Engineer: The target is a LIM zinc-binding domain-containing protein from Tylenchina, with this sequence: MHIPGNNPPLCDICSEPVDFTEPKVKIQKQIIHKECFKCIICDEQLEIGCCAMDHGLCRYFGPMWFCQVHMGLGSGEKYALMKQRMQEMRQK

The starting nanobody is: QVQLQESGGGLVQAGGSLRLSCAASGYTLSRAATGWYRQAPGKEREFVAAIFWGGGTEYADSVKGRFTISRDNAKNTVYLQMNSLKPEDTAVYYCAAGSWRGFLPEYWGQGTQVTVSS

This is the structural model for those sequences.
């Protein structure tokens, strides 16, 4: 029997489907591939309770998470590090 | 299957304006970073502009103040308004989209030619 409208949810980080067989994290109304739940600055794998978003940056860029080391930086420094990474990746 | 289709390119006199469009199918642009890149003959592809999930924008220094990126979520379409065009803006313009976490686009359109004559 076909079930209309049965689409998998989209990852709030990468915007790709999260298949029912894939590891996922559900946090703050987001659904995120476990592989995508990493610090935006250093790619450290994140765990619930040991990470944070930056509200201002999330409003600008969309959902993102920082590890315990980087979550303590001011928003300006977080932005500078993220911008540097974007520029380096674009030059590759 | 993800498809990005550019339109709006053409020939224009220096000082003129063009508006490029990028319509997406199979991919929701309002939940991703979408941008424009350009490539002139014999040169590396270069970043032009991007709009992020939250509506924030970034521009290459060479186009700041002249180009504006925007998004229409209902039409799943991103636009590049190009004003005060210069001959050095001549290039094939590519729409590109993907997760901003990767900092590089995952999906690309076929490109649209923009030619600016003096």
């Amino acid at each position: 029997m076909h079930i209309p409208g049965n689409n998998p949810p989209l990852c709030d980080i990468c915007s790709e489907p999260v298949d029912f067989t894939e590891p996922k994290v559900k946090i703050q109304k987001q659904i995120i591939h476990k592989e995508c739940f990493k610090c935006i600055i250093c790619d450290e794998q994140l765990e619930i309770g040991c990470c944070a978003m930056d509200h201002g940056l999330c409003r600008y860029f969309g959902p993102m998470w920082f590890c315990q080391v980087h979550m303590g930086l001011g928003s300006g420094e977080k932005y500078a590090l993220m911008k540097q990474r974007m520029q380096e990746m674009r030059q590759k | 299957q993800v498809q990005l289709q550019e339109s709006g390119g053409g020939l224009v006199q220096a000082g003129g304006s063009l508006r490029l469009s990028c319509a997406a199918s199979g991919y929701t642009l309002s939940r991703a970073a979408t941008g424009w890149y350009r490539q002139a003959p014999g040169k590396e592809r270069e970043f032009v502009a991007a709009i992020f999930w939250g509506g924030g924008t970034e521009y290459a220094d060479s186009v700041k103040g002249r180009f504006t990126i925007s998004r229409d979520n209902a039409k799943n379409t991103v636009y590049l308004q190009m004003n005060s065009l210069k001959p050095e803006d001549t290039a094939v313009y590519y729409c590109a989209a993907g997760s901003w976490r990767g900092f590089l686009p995952e999906y690309w359109g076929q490109g649209t030619q923009v030619t600016v004559s003096s």

How does it sit?

Analyst: Structures and outcomes here are all computed, not measured, and numbering is sequential along each chain. CDR1 meets the target's L10–S15 loop, and CDR2 lies along target Y60–P63. CDR3 reaches target I13–E16, D43 and a greasy patch including I40, F61, M64, M82, M86 and M89.

Engineer: In CDR3, F103 contacts target I40, R85, M86 and M89, while L104 contacts M89. Does F103L+L104M weaken the interaction?

Analyst: No, it is predicted to be essentially unaffected. L103 loses target I40, but both side chains remain hydrophobic and reach M89, which probably suffices.

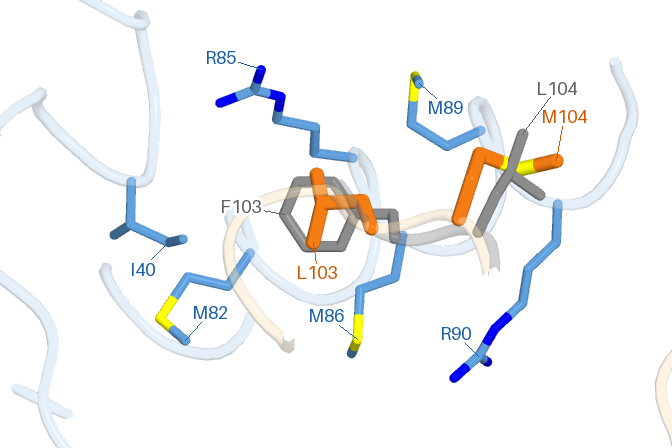
F103L+L104M near target I40, M86 and M89, with old side chains gray, new ones orange and target residues blue. Here and below, any dashes link polar atoms that lie close in one sampled model; the discussion ignores those that don't recur across predictions.

Engineer: CDR1's R31 touches target L10, salt-bridges D12 and hydrogen-bonds to S15; CDR2's T57 hydrogen-bonds to target Y60. After R31S+T57S, does the binder attach better?

Analyst: No, less well in the prediction, with no reliable pose. Serine cannot replace arginine's salt bridge, a plausible cause.

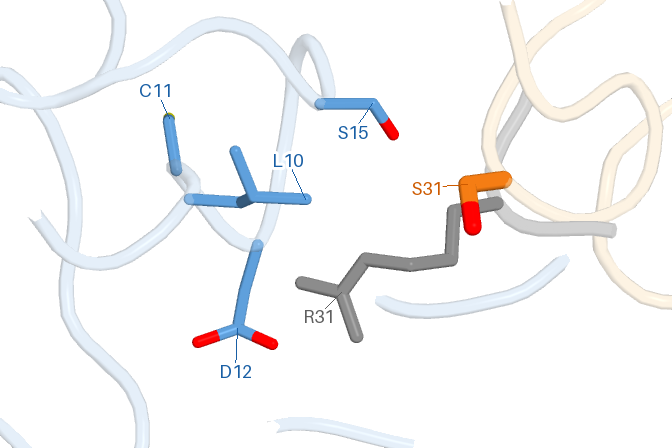
R31S beside target L10, D12 and S15.

Engineer: CDR2's F52 rests on target F61 and M86; CDR3's E106 sits near the like-charged target E16. Evaluate F52E+E106Q: better, worse or equivalent?

Analyst: A worse predicted binder, with uncertain placement. Putting charge against hydrophobic residues may outweigh any relief from repulsion.

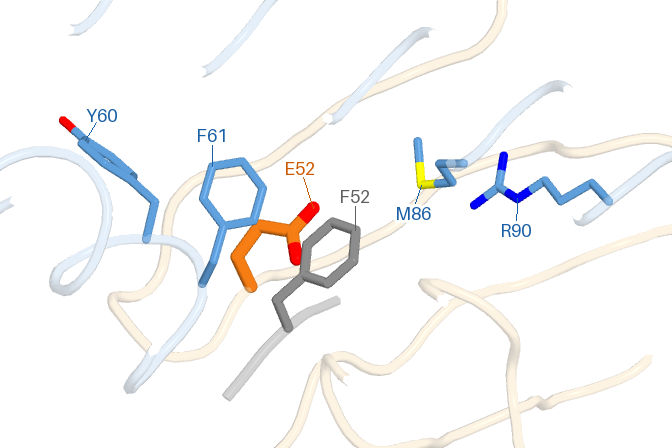
F52E beside target F61 and M86.

Engineer: CDR2's G54 grazes target R59–G62; CDR3's Y107 hydrogen-bonds to target E16. Does G54N+Y107L weaken binding?

Analyst: Yes, the predicted interaction weakens and the pose is unresolved. Leucine lacks tyrosine's hydroxyl, and asparagine may crowd the turn.

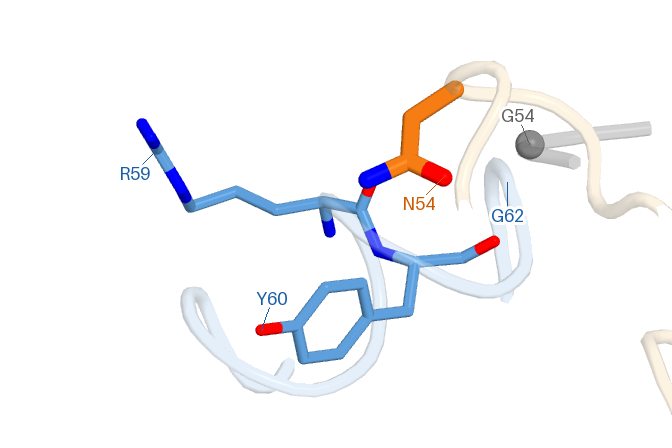
G54N beside target R59, Y60 and G62.

Engineer: In CDR2, A50, G54 and E58 only brush target R90, R59–G62 and K83, respectively. Does A50V+G54T+E58N attach better?

Analyst: No, it is expected to attach less well, without a dependable pose. Such faint contacts explain little, though this mutant also loses the flexible glycine.

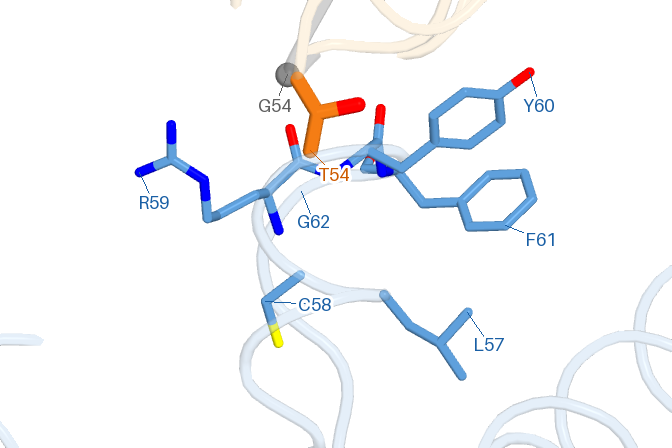
G54T, laid onto the earlier design's pose, near target R59–G62.

Engineer: F52 contacts target F61 and M86, CDR2's G55 skims Y60, and F103 covers I40, R85, M86 and M89. How does F52Y+G55V+F103Y rate?

Analyst: A better predicted binder, and now the best design so far. Y52 adds target Y60 and a hydrogen bond to R90. V55 lies against target R59 and Y60, with backbone hydrogen bonds to both, while Y103 retains R85 and M89. Firmer CDR2 contact could explain the gain, but no swap is isolated.

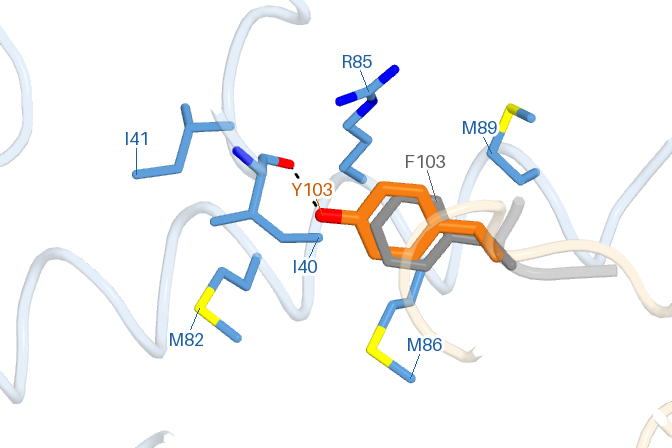
F103Y near target I40, R85, M86 and M89.

Engineer: Building on that, CDR3's G102 grazes target M89 and L104 leans on it. Does G102N+L104I weaken the interaction?

Analyst: No, the prediction hardly changes, so neither swap is kept. Both positions meet target M89 as before, suggesting a tolerant edge.

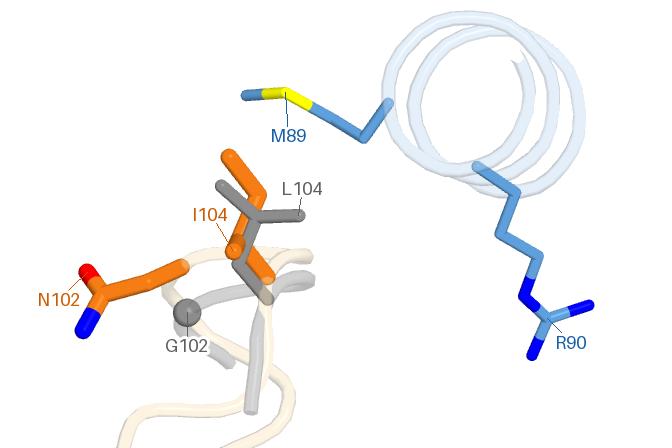
G102N+L104I near target M89 and R90.

Engineer: In CDR1, Y27 now hydrogen-bonds to target C14 and touches S15 and E16, R31 holds L10, D12 and S15, and A32 brushes S15. Does Y27F+R31F+A32S attach better?

Analyst: No, far less well in the model, which finds no convincing pose. The phenylalanines remove a hydroxyl and a charge that probably suit this polar loop.

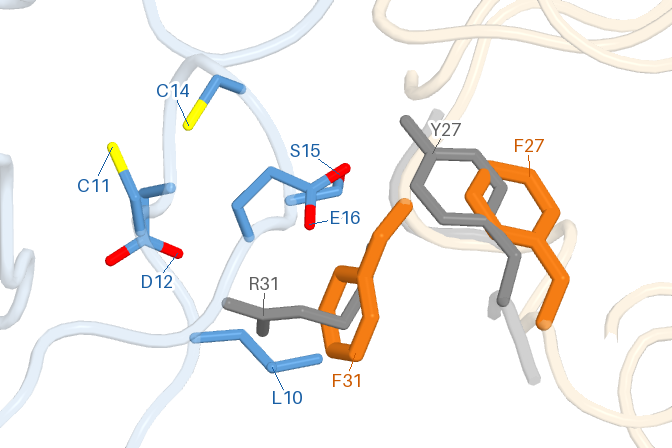
Y27F+R31F near target D12, C14, S15 and E16.

Engineer: E58 now salt-bridges target K83 and R90; Y103 contacts R85 and M89. Evaluate E58Y+Y103L.

Analyst: A far worse predicted binder, with no trustworthy pose. Leucine at 103 is tolerated in the first mutant, so the lost salt bridges are the likelier cause, though the background differs.

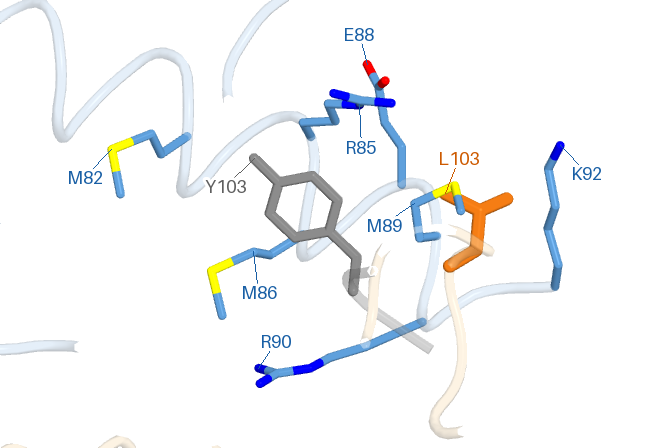
Y103L, laid onto the earlier design's pose, near target R85 and M89.

Engineer: CDR3's W100 spans target I40, F61, M64, M82 and M86; L104 touches M89. Does W100I+L104W weaken binding?

Analyst: No, the predicted interaction tightens greatly, making this the best design so far. I100 keeps target F61 and M86, W104 reaches M89 and R90, and Y103 gains M82. A smaller hydrophobe at 100 may let Y103 settle in, although either swap could contribute.

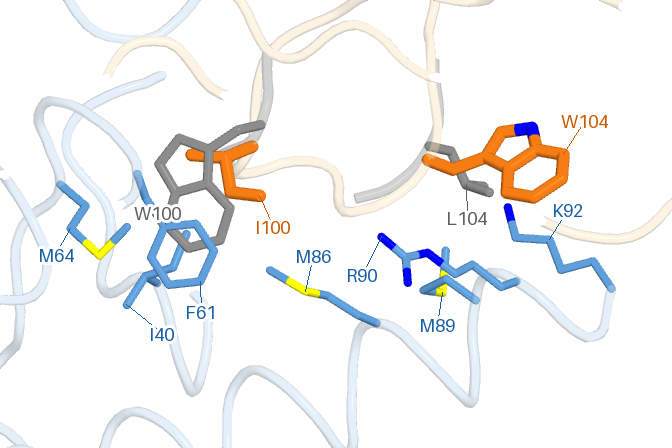
W100I+L104W near target F61, M86, M89 and R90.

Engineer: In this design, G54 shares a backbone hydrogen bond with target F61, and Y107 touches and hydrogen-bonds to E16. Does G54D+Y107I attach better?

Analyst: No, predicted attachment is much poorer and the pose uncertain. Aspartate may disturb the backbone pairing, and isoleucine cannot hydrogen-bond to target E16 through its side chain.

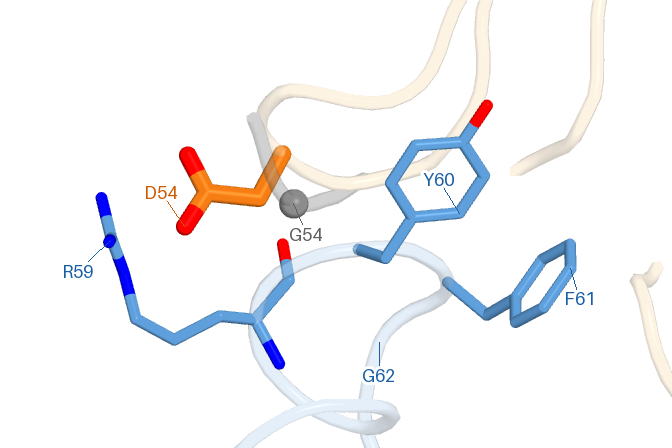
G54D near target R59–G62.

Engineer: G54 and V55 pair with the target backbone at R59–F61; CDR3's S99 hydrogen-bonds to target I13's backbone and touches C14. What of G54M+V55T+S99F?

Analyst: A far worse binder by prediction, with no clear placement. Bulky replacements for glycine and serine probably fit poorly so near the target backbone.

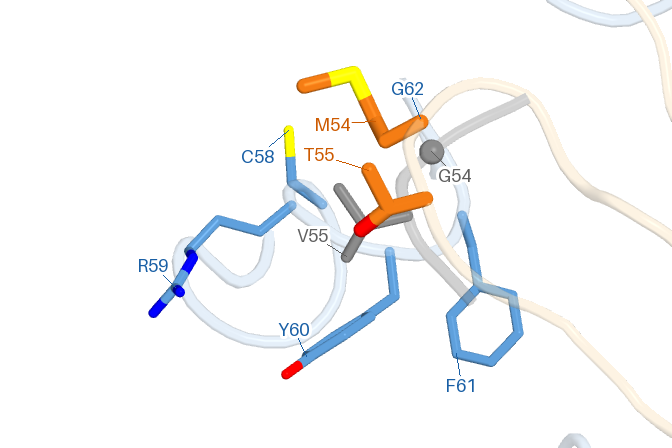
G54M+V55T near target R59–G62.

Engineer: CDR2's W53 covers target D12, G62 and P63 and bonds to F61's backbone; S99 holds I13 and C14. Does W53L+S99N weaken the interaction?

Analyst: Yes, the predicted weakening is large. L53 keeps the backbone bond but loses the ring's packing. N99 touches target I13 and C14 without the hydrogen bond, and Y103 loses M82. Both original shapes seem to fit better.

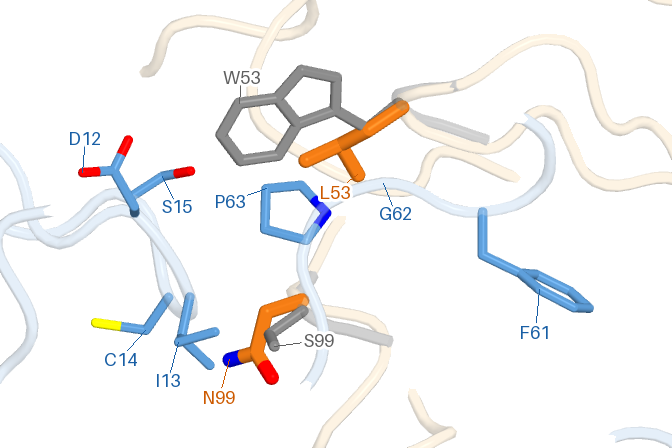
W53L+S99N near target D12–C14, G62 and P63.

Engineer: Y52 contacts target Y60 and F61 and hydrogen-bonds to R90. Y103 bonds to target I40's backbone and packs among I40, M82, R85, M86 and M89. Does Y52V+Y103R attach better?

Analyst: No, it is modelled as attaching far less well, with no settled pose. Valine has less reach, and arginine probably suits neither the methionines nor target R85's positive charge.

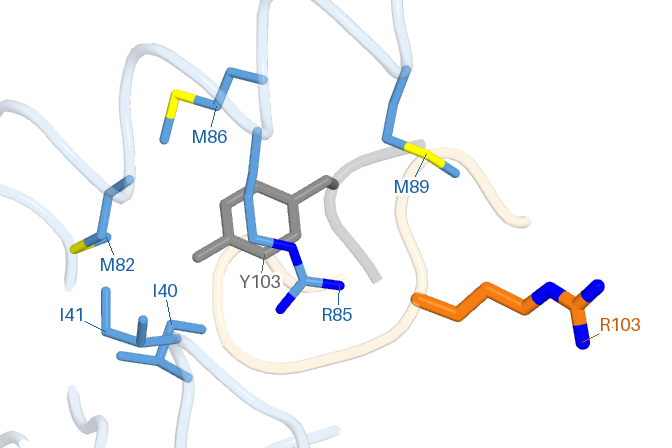
Y103R, laid onto the earlier design's pose, near target I40, M82, R85, M86 and M89.

Engineer: CDR2's G56 pairs with target Y60's backbone; I100 rests on F61 and M86. Evaluate G56Q+I100R.

Analyst: A much worse predicted binder, and the pose shifts. Q56 keeps its bond and touches target F61. R100 instead contacts target I13 and the backbone of D12 and P63, while Y52 loses Y60 and F61. The charge may be avoiding the greasy patch.

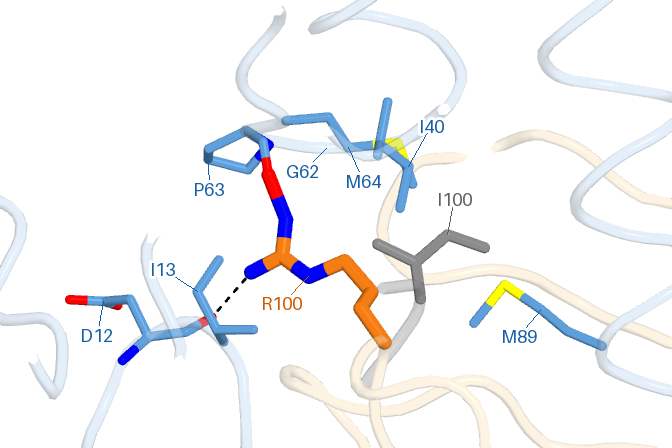
I100R near target D12, I13 and P63.

Engineer: R31 holds target L10, D12 and S15, and Y107 bonds to E16. CDR3's R101 touches target I13, K38 and I40 and salt-bridges D43. Does R31K+R101Y+Y107N weaken binding?

Analyst: Yes, predicted binding weakens. Y101 adds target M64 and bonds to the K38 and W65 backbones, but loses D43. K31 retains only target S15, and N107 makes no lasting contact. Those losses along the polar loop may outweigh the additions.

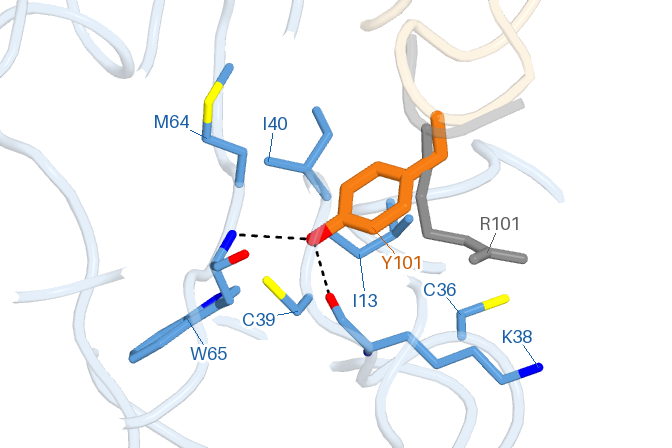
R101Y near target I13, K38, I40, M64 and W65.

Engineer: R101 has those same contacts, and W104 lies on target M89 and R90. Does R101S+W104L attach better?

Analyst: Yes, it is predicted to attach better, becoming the best design so far. S101 merely grazes target I13 and I40, and L104 grazes M89, while I100 gains M64. The contacts hardly explain the gain; less bulk may let CDR3 seat better. The D43 salt bridge and W104 both appear dispensable.

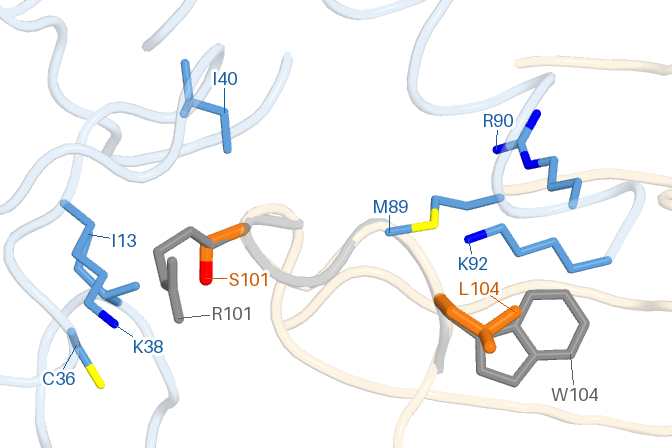
R101S+W104L near target I13, I40, M89 and R90.

Engineer: Which design is best overall?

Analyst: That one, F52Y+G55V+W100I+R101S+F103Y relative to the start. It is predicted to bind far better than the starting nanobody, with a confidently modelled interface: QVQLQESGGGLVQAGGSLRLSCAASGYTLSRAATGWYRQAPGKEREFVAAIYWGVGTEYADSVKGRFTISRDNAKNTVYLQMNSLKPEDTAVYYCAAGSISGYLPEYWGQGTQVTVSS

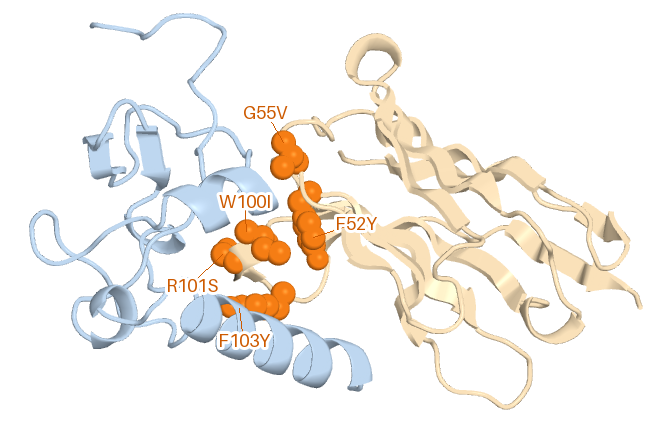
The final complex, target pale blue and binder pale orange, with side chains that differ from the start as orange spheres.

Engineer: What does this target want from a binder?

Analyst: The predictions favor a CDR2 that pairs its backbone with target R59–F61, using aromatic Y52 and W53, flexible G54 and hydrophobic V55, with acidic E58 facing target R90. On the greasy patch, they favor compact, hydrophobic I100 and aromatic Y103, with a small residue at 101 and latitude at 104. Along target L10–E16, they favor positively charged R31 and hydrogen bonding from Y27, S99 and Y107.

They disfavor charge at binder positions 52, 100 and 103, replacing G54, enlarging S99, and stripping away the polar loop's partners. Because the swaps come in groups, each single-position preference remains an inference.